# Computed effects of nanobody swaps against an S-adenosylmethionine decarboxylase family protein

The target is an S-adenosylmethionine decarboxylase family protein from *Veillonella nakazawae*.

Target sequence: MKEGVVMAEALGQELLIDLYSCDEDAISSATAVQESVATAFDLADLDVDEISCQVMDEEIALLSVAPGFHFTLHTYPALGYVAVDLYSFEQSLPLTLIMKALRKSFRAEKVKATSVQRGDFGNERDMKPRRKTKITT

Starting nanobody, 119 residues, numbered sequentially along the chain: EVQLLESGGGLVQPGGSLRLSCAASGRTSNIIAMAWFRQAPGKERELVSEILLSGLISYADSVKGRFTISRDNSKNTLYLQMNSLKPEDTAVYYCNAQSLTEYSDDNYWGQGTLVTVSS

Structure prediction before any mutation:
């Protein structure tokens, strides 16, 4: 193994989860959505700092920030659809468990998941950092 | 591993009531859902009611308004209150627990309790 290629590793992994044909009652209530997301984190044994939730014309927007990952979710009750973004940047998360818990909690009939590498510096040109500065002098 | 123990089945007249109980023990921390199923003679097993860890409840259409599922978290016990019982409710009733891990989806079943609704 060559140490000289360590900077070529991706900084993080984005998981995009699309949940289709969800139960409308499960995705129309901010309380129900928050409980479902909390359940997924509890099953995955993940501590989160805070869950923020906003209601917009029956759509629910949710954001959670935690050590090692960011989580966002948006519901579309009229379509029976939920979009989930999870950016993992420190260590392997139990992503399959999180996806399965959300599918069960929202009673989704179909789930699609896509994984995308973020901060992939496999091209050396992508490794041109900005000039180093410590501004607070 | 989860063990489920049902109780409360029996013989009852039409219009009567029964309350089923299911005590869960063992490795219950991964349970995401508990449910009651039933199987009548000559029929496939069917979902009667489910309660998710999040608190969301569902009922089969045939039992809505007559049956009530509930859970006592302090006792790890699932209940089914069955009111206005009909001969069509005659079945073996099974407790089910669904457990999720990163690597497995497991379903645990009790032995079943017989409910007979007959005049």
């Amino acid at each position: 193994m060559k140490e000289g290629v360590v900077m070529a590793e991706a900084l993080g992994q984005e998981l995009l989860i699309d949940l289709y044909s969800c139960d409308e009652d499960a995705i129309s209530s901010a309380t129900a959505v928050q409980e479902s997301v909390a359940t997924a984190f509890d099953l995955a044994d993940l501590d989160v700092d805070e869950i923020s939730c906003q209601v917009m014309d029956e759509e629910i927007a949710l954001l959670s920030v935690a050590p090692g990952f960011h989580f966002t979710l948006h519901t579309y009750p009229a379509l029976g659809y939920v979009a989930v973004d999870l950016y993992s940047f420190e260590q392997s998360l139990p992503l399959t468990l999180i996806m399965k818990a959300l599918r069960k909690s929202f009673r989704a009939e179909k789930v699609k998941a896509t994984s995308v590498q973020r901060g992939d510096f496999g091209n050396e040109r992508d490794m041109k950092p900005r000039r180093k500065t410590k501004i607070t002098t | 591993e989860v063990q489920l123990l049902e109780s409360g089945g029996g013989l009852v007249q039409p219009g009567g009531s029964l309350r089923l109980s299911c005590a869960a023990s063992g490795r219950t921390s991964n349970i995401i859902a508990m449910a009651w199923f039933r199987q009548a003679p000559g029929k496939e097993r069917e979902l009667v009611s489910e309660i998710l860890l999040s608190g969301l409840i569902s009922y089969a259409d045939s039992v809505k308004g007559r049956f009530t599922i509930s859970r006592d978290n302090s006792k790890n016990t699932l209940y089914l209150q069955m009111n206005s019982l009909k001969p069509e409710d005659t079945a073996v009733y099974y407790c089910n627990a669904q457990s999720l891990t990163e690597y497995s989806d497991d379903n645990y079943w009790g032995q079943g309790t017989l409910v007979t609704v007959s005049s």

Every structure and every outcome described here is computed, not measured, so all statements about binding are predictions.

1. Round 1 makes one swap in the starting sequence, Y to E at position 103. It is predicted to improve binding, and E103 is carried forward in the parent sequence. The position lies in CDR3, the third binding loop, near the target's helical K100. Both the old tyrosine and the new glutamate make only marginal contact with that lysine. The swap does place a negative charge near a positive one, and this mild attraction may account for the gain, although no defined salt bridge appears.

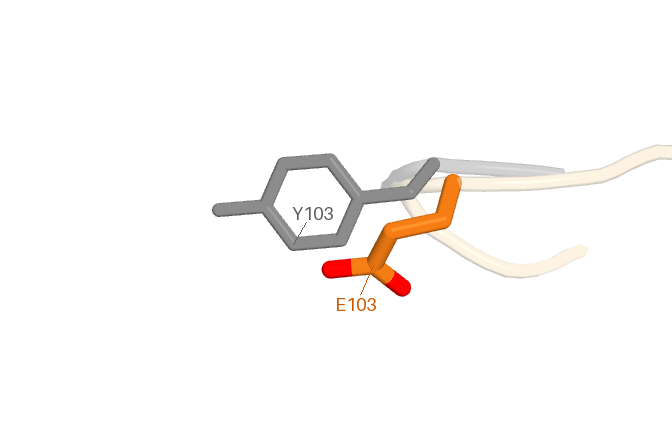
Close-up of Y103E, with the old side chain gray and the new one orange; target residues are blue in these views, but none is close enough to be drawn here. These views use one predicted model apiece and draw its polar contacts as dashes; the discussion ignores those that don't recur across predictions.

2. Round 2 tests S to G at position 99, also in CDR3. The calculation strongly disfavors it, and the parent sequence is unchanged. S99 has no lasting contact with the target, so no lost interaction explains the result. With glycine, the model no longer places the nanobody reliably on the target at all. Glycine gives a backbone more freedom than serine does, so a less ordered CDR3 is a possible cause, but this is only an inference.

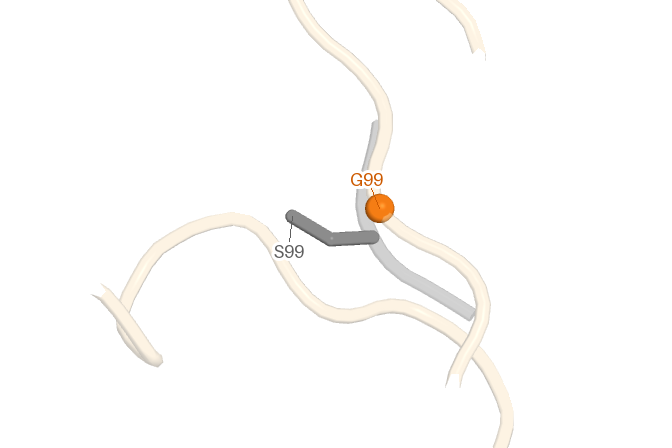
Close-up of S99G, with no target residue close enough to be drawn.

3. Round 3 combines two swaps, L to Y at position 52 in CDR2 and E to H at position 103 in CDR3. The modelled interface deteriorates severely, and neither swap is kept. In the parent sequence, L52 rests against the target's K104, S105 and R107, while E103 only brushes K100. With both changes present, no reliable placement of the complex remains. Tyrosine is larger and more polar than leucine, and histidine gives up glutamate's negative charge. Either change could be harmful, and the round cannot separate them.

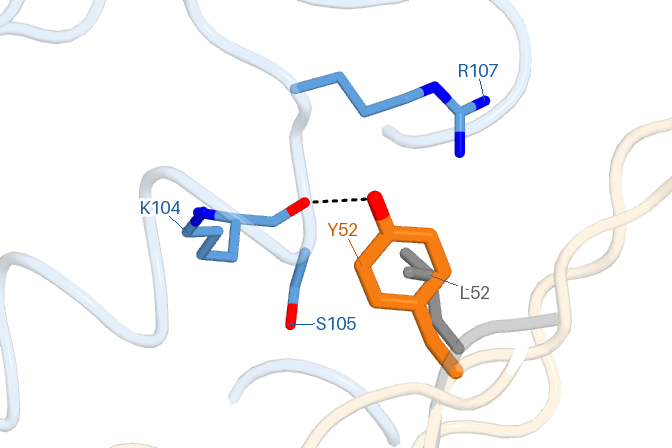
Close-up of L52Y, with target residues K104, S105 and R107.

4. Round 4 replaces E with W at position 102 in CDR3. This brings a large predicted loss, and E102 stays. The glutamate side chain hydrogen-bonds to the side chain of the target's T96 and to the backbone of T96 and L97, and it also packs against P94 and T96. With tryptophan, the model finds no dependable arrangement of the two proteins. The likely reason is that a bulky, uncharged ring cannot replace the hydrogen bonds of a compact carboxylate.

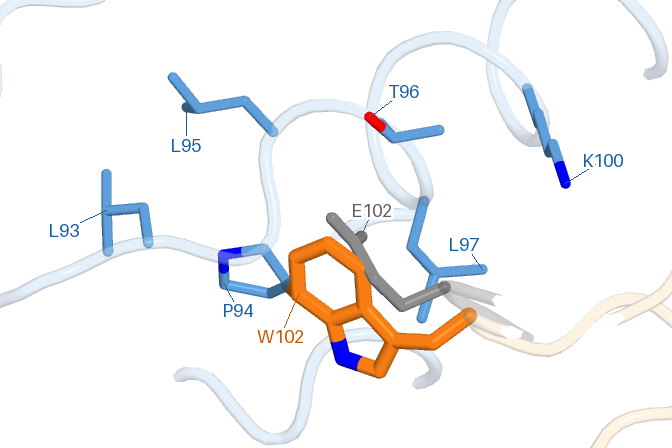
Close-up of E102W, with target residues L93, P94, L95, T96, L97 and K100.

5. Round 5 pairs N to K at position 30 in CDR1 with S to T at position 54 in CDR2. The pair is favored by the calculation, and both residues enter the parent sequence. N30 only grazes the target's L43, whereas K30 hydrogen-bonds to the backbone of L43 and forms a salt bridge with D45. At position 54, the packing moves from E35 to S36. Elsewhere, L100 of the nanobody gains contact with the target's A101. The new charge pairing is a plausible contributor, but the two swaps arrive together and the credit cannot be divided.

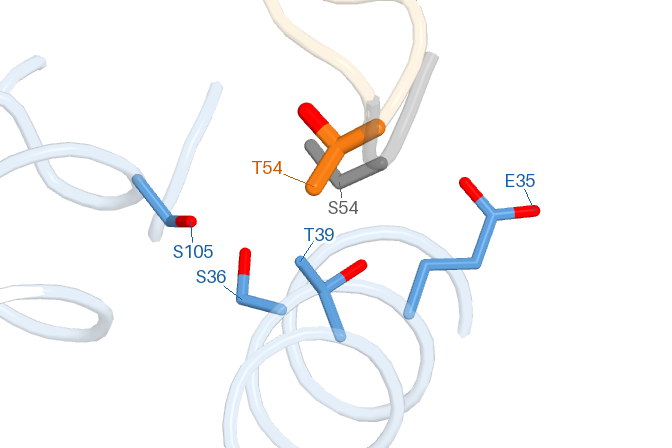
Close-up of S54T, with target residues E35, S36, T39 and S105.

6. Round 6 changes Q to E at position 98 in CDR3. Predicted binding is essentially unchanged, and Q98 is retained. The glutamine hydrogen-bonds to the target's K104 and packs against it. The glutamate keeps the packing and forms a salt bridge with the same lysine in place of the hydrogen bond. T54 also regains contact with the target's E35. One polar link to K104 has been exchanged for another, which probably explains why so little changes.

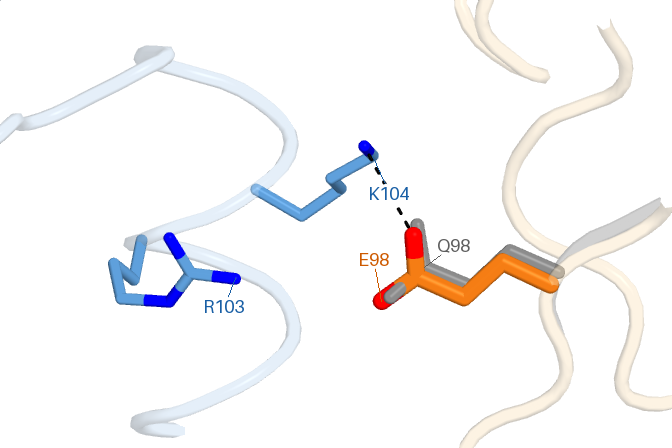
Close-up of Q98E, with target residues R103 and K104.

7. Round 7 joins A to W at position 33 in CDR1 with L to V at position 56 in CDR2. The calculation disfavors the pair by a wide margin, and the parent sequence stands. A33 is small and scarcely reaches the target's K104, while L56 packs against A26 and R107. After the two swaps, the predicted complex has no trustworthy placement. Tryptophan adds much more bulk than valine removes, so crowding at position 33 is a reasonable suspicion, but neither swap is tested alone.

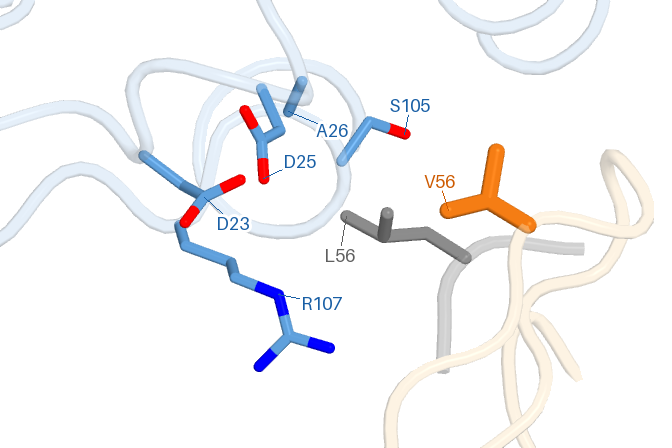
Close-up of L56V, with target residues D23, D25, A26, S105 and R107.

8. Round 8 turns L into R at position 53 in CDR2. The modelled interface improves, and R53 joins the parent sequence. L53 packs against the target's T39. R53 keeps that contact and adds a salt bridge with D42 on the same helix. I32 also gains packing on T39, and L56 on D23, while Q98 loses its packing on K104 but keeps its hydrogen bond. The likeliest reason for the gain is the new pairing of opposite charges, achieved without giving up the contact with T39.

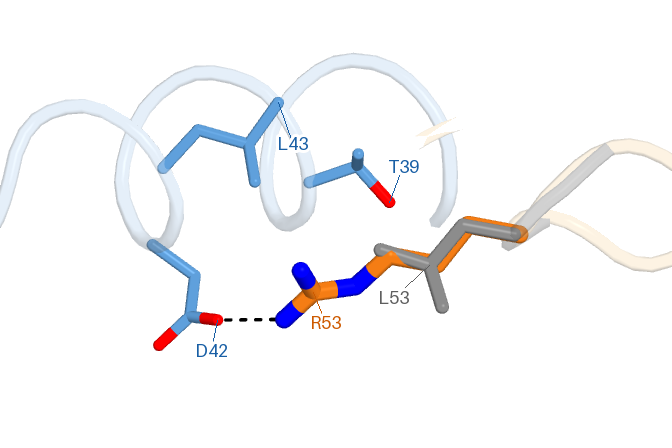
Close-up of L53R, with target residues T39, D42 and L43.

9. Round 9 puts G in place of E at position 50 in CDR2. The swap is predicted to impair binding, and E50 remains. The glutamate forms salt bridges with two positively charged target residues, K104 and R107. Glycine has no side chain to reach them and makes no stable contact. Nearby, S58 loses its hydrogen bond to R107, and L56 loses its packing on D23. Losing the negative charge between two positive residues is the simplest explanation for the decline.

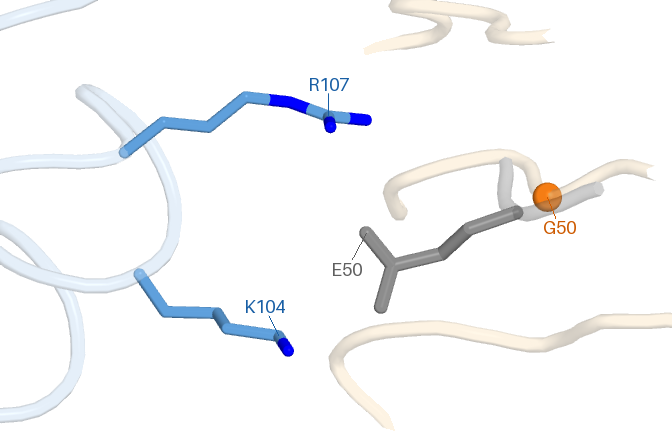
Close-up of E50G, with target residues K104 and R107.

10. Round 10 applies I to L at position 57 in CDR2 and L to I at position 100 in CDR3. The calculation shows no meaningful change, and neither swap is adopted. I57 barely meets the target's R107, while L57 makes a backbone hydrogen bond to it. I100 keeps the packing of L100 on K100 and A101 and extends it to L43 and L97. R53 also gains contact with L43. Against this, I32 loses T39, L56 loses D23, and the backbone hydrogen bond from S104 to K100 disappears. These gains and losses may roughly cancel, as both swaps exchange one greasy side chain for another of equal size.

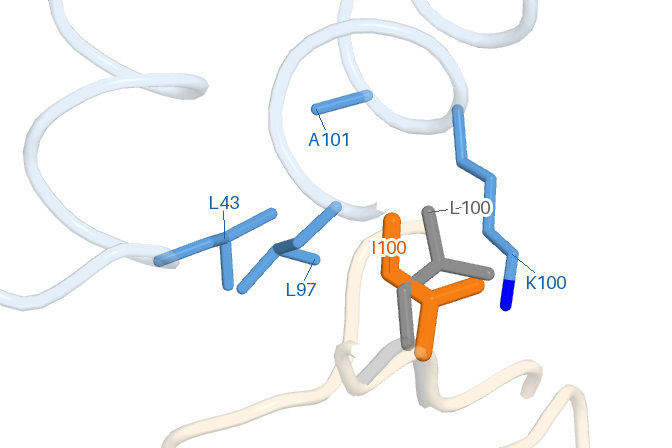
Close-up of L100I, with target residues L43, L97, K100 and A101.

11. Round 11 sets N for K at position 30 in CDR1 and H for T at position 54 in CDR2. The result is a predicted loss, and K30 and T54 both stay. N30 merely touches the target's L43, so the hydrogen bond to the L43 backbone and the salt bridge with D45 are gone. H54 still packs against E35, adds S105, and hydrogen-bonds to S36. Q98 regains packing on K104, while L56 loses D23. The missing charge pair at D45 fits the decline, but a cost from histidine cannot be excluded.

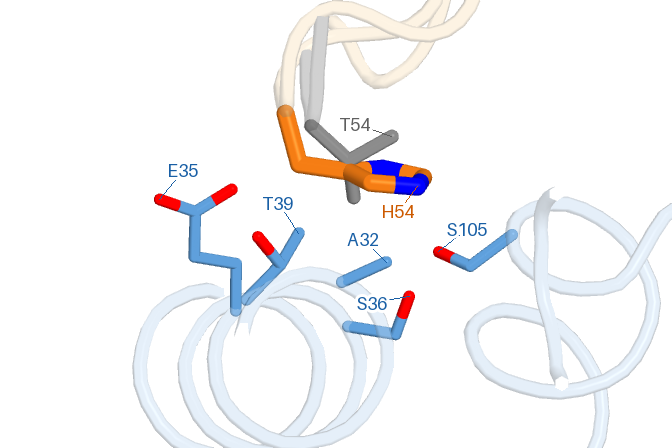
Close-up of T54H, with target residues A32, E35, S36, T39 and S105.

12. Round 12 introduces I to Y at position 32 in CDR1 and T to W at position 101 in CDR3. The modelled interface deteriorates greatly, and the parent sequence is kept. The listed contacts do not explain this. Y32 retains the packing of I32 on T39, L43, A101 and K104, and adds hydrogen bonds to S105 and to the backbone of A101. W101 keeps the backbone hydrogen bond to K100. The only losses are the packing of L52 on R107 and of L56 on D23. Two large aromatic side chains may carry a cost that the contacts do not show.

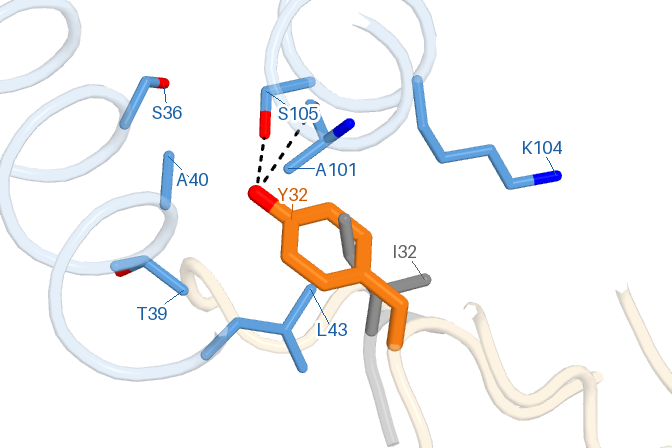
Close-up of I32Y, with target residues S36, T39, A40, L43, A101, K104 and S105.

13. Round 13 swaps K to N at position 30 in CDR1 and R to L at position 53 in CDR2. The calculation disfavors the combination, and both positively charged residues remain. N30 loses the salt bridge with the target's D45 and the hydrogen bond to the L43 backbone. L53 still packs against T39 but no longer pairs with D42. I32 also loses its contact with T39. Removing two positive charges that face two acidic residues probably weakens the predicted attraction, though the round does not show how much each one matters.

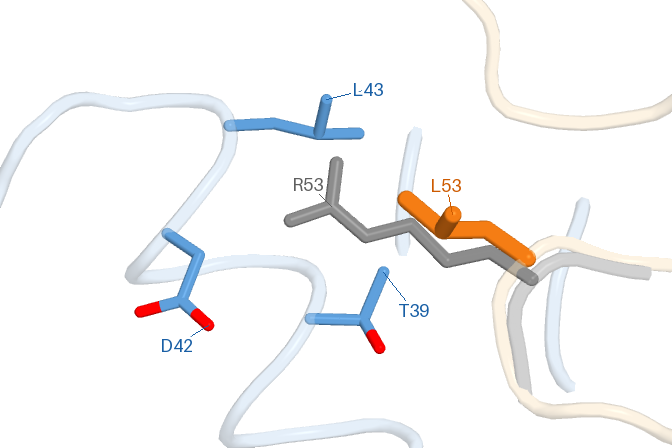
Close-up of R53L, with target residues T39, D42 and L43.

14. Round 14 exchanges L for M at position 100 in CDR3. Predicted binding holds level, and L100 is retained. M100 keeps the packing on the target's K100 and A101 and reaches K104 as well. Several neighboring links vanish: the backbone hydrogen bond from T101 to K100, and those from E102 to the side chain and backbone of T96. The contacts alone would suggest a loss, so they do not fully explain the flat result. At position 100 itself, one flexible hydrophobic side chain has simply replaced another.

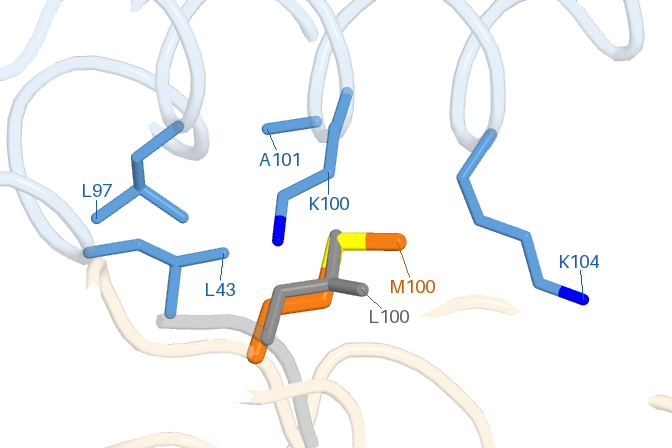
Close-up of L100M, with target residues L43, L97, K100, A101 and K104.

15. Round 15 replaces S with R at position 58 in CDR2. The calculation separates the two versions by almost nothing, and S58 stays. The serine hydrogen-bonds to the target's R107. The arginine packs against R107 instead, but brings its positive charge close to both R107 and K104. Like charges repel, so a penalty might be expected, yet none is predicted. The new packing may compensate, but the contacts do not settle the matter.

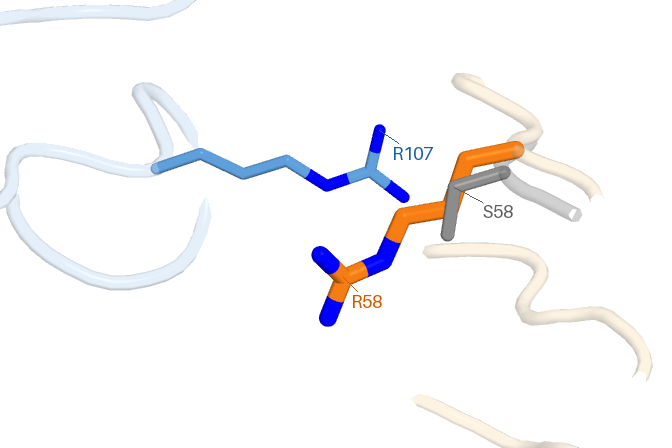
Close-up of S58R, with target residue R107.

16. Round 16 combines K to G at position 30 in CDR1 with L to I at position 100 in CDR3. The predicted outcome is about even, and the parent sequence is unchanged. G30 gives up the salt bridge with the target's D45 and the hydrogen bond to the L43 backbone. I100 retains K100 and A101 and adds L43 and L97. R53 gains L43, T54 gains T39, and Q98 gains K104, while I32 loses T39 and A101, and L56 loses D23. The wider hydrophobic contact may offset the lost charge pair, which would mean that K30 is helpful but not indispensable.

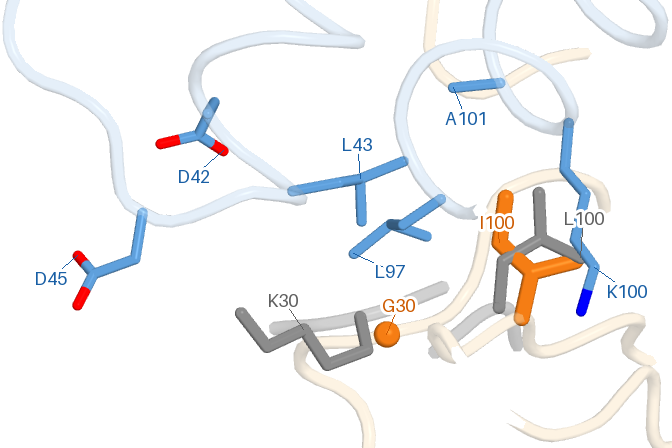
Close-up of L100I and K30G, with target residues D42, L43, D45, L97, K100 and A101.

17. Round 17 substitutes K for R at position 53 in CDR2. The modelled interface neither gains nor loses appreciably, and R53 is kept. Lysine reproduces both contacts of the arginine, packing against the target's T39 and forming a salt bridge with D42. The preserved positive charge is the likely reason the two residues are predicted to perform alike.

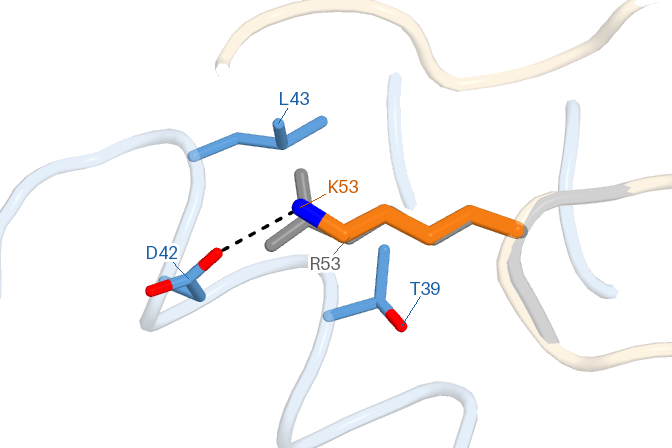
Close-up of R53K, with target residues T39, D42 and L43.

The overall best design is therefore the parent sequence that emerged from round 8. It carries K30, R53, T54 and E103, and shows a large predicted gain over the starting nanobody.

Final nanobody sequence: EVQLLESGGGLVQPGGSLRLSCAASGRTSKIIAMAWFRQAPGKERELVSEILRTGLISYADSVKGRFTISRDNSKNTLYLQMNSLKPEDTAVYYCNAQSLTEESDDNYWGQGTLVTVSS

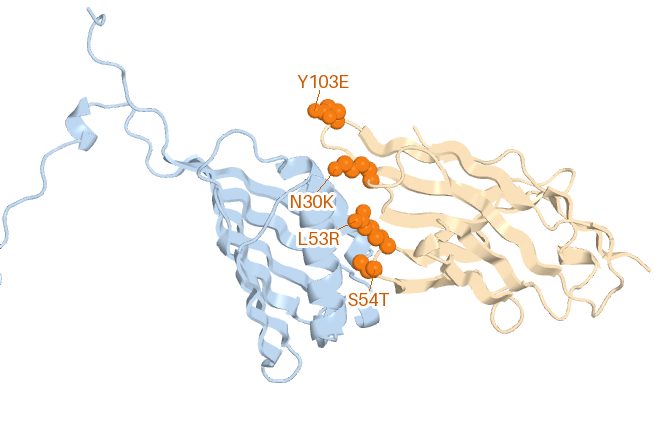
The whole final complex, with the target pale blue, the nanobody pale orange, and the side chains that differ from the start shown as orange spheres.

## What this target wants from a binder

The predictions favor a binder that matches charge on two sides of the site. Facing the target's basic residues K100, K104 and R107, it should present acidic or polar side chains. E50 is the clearest case, since its removal alone is predicted to impair binding. Position 98 accepts either glutamine or glutamate, and glutamate at 103 is favored over tyrosine. D105 forms a salt bridge with K100 but was never varied.

Facing the acidic D42 and D45, the binder should be positively charged. At position 53, arginine is favored over leucine, and lysine serves equally well. Support for lysine at 30 is weaker: it arrived with T54, its losses to asparagine came alongside other swaps, and glycine with I100 was predicted to be neutral.

E102 should remain a compact hydrogen-bonding residue at T96 and L97, because tryptophan there is strongly disfavored. Position 100 needs a medium-sized hydrophobic side chain; leucine and methionine are predicted to be equivalent, and isoleucine appears acceptable within two neutral pairs. Position 58 tolerates serine or arginine.

The predictions advise against glycine at 99, even though S99 itself makes no steady contact. They also urge caution with added aromatic bulk at 32, 33, 52 and 101, where every such swap belonged to a strongly disfavored pair and the individual blame remains unresolved.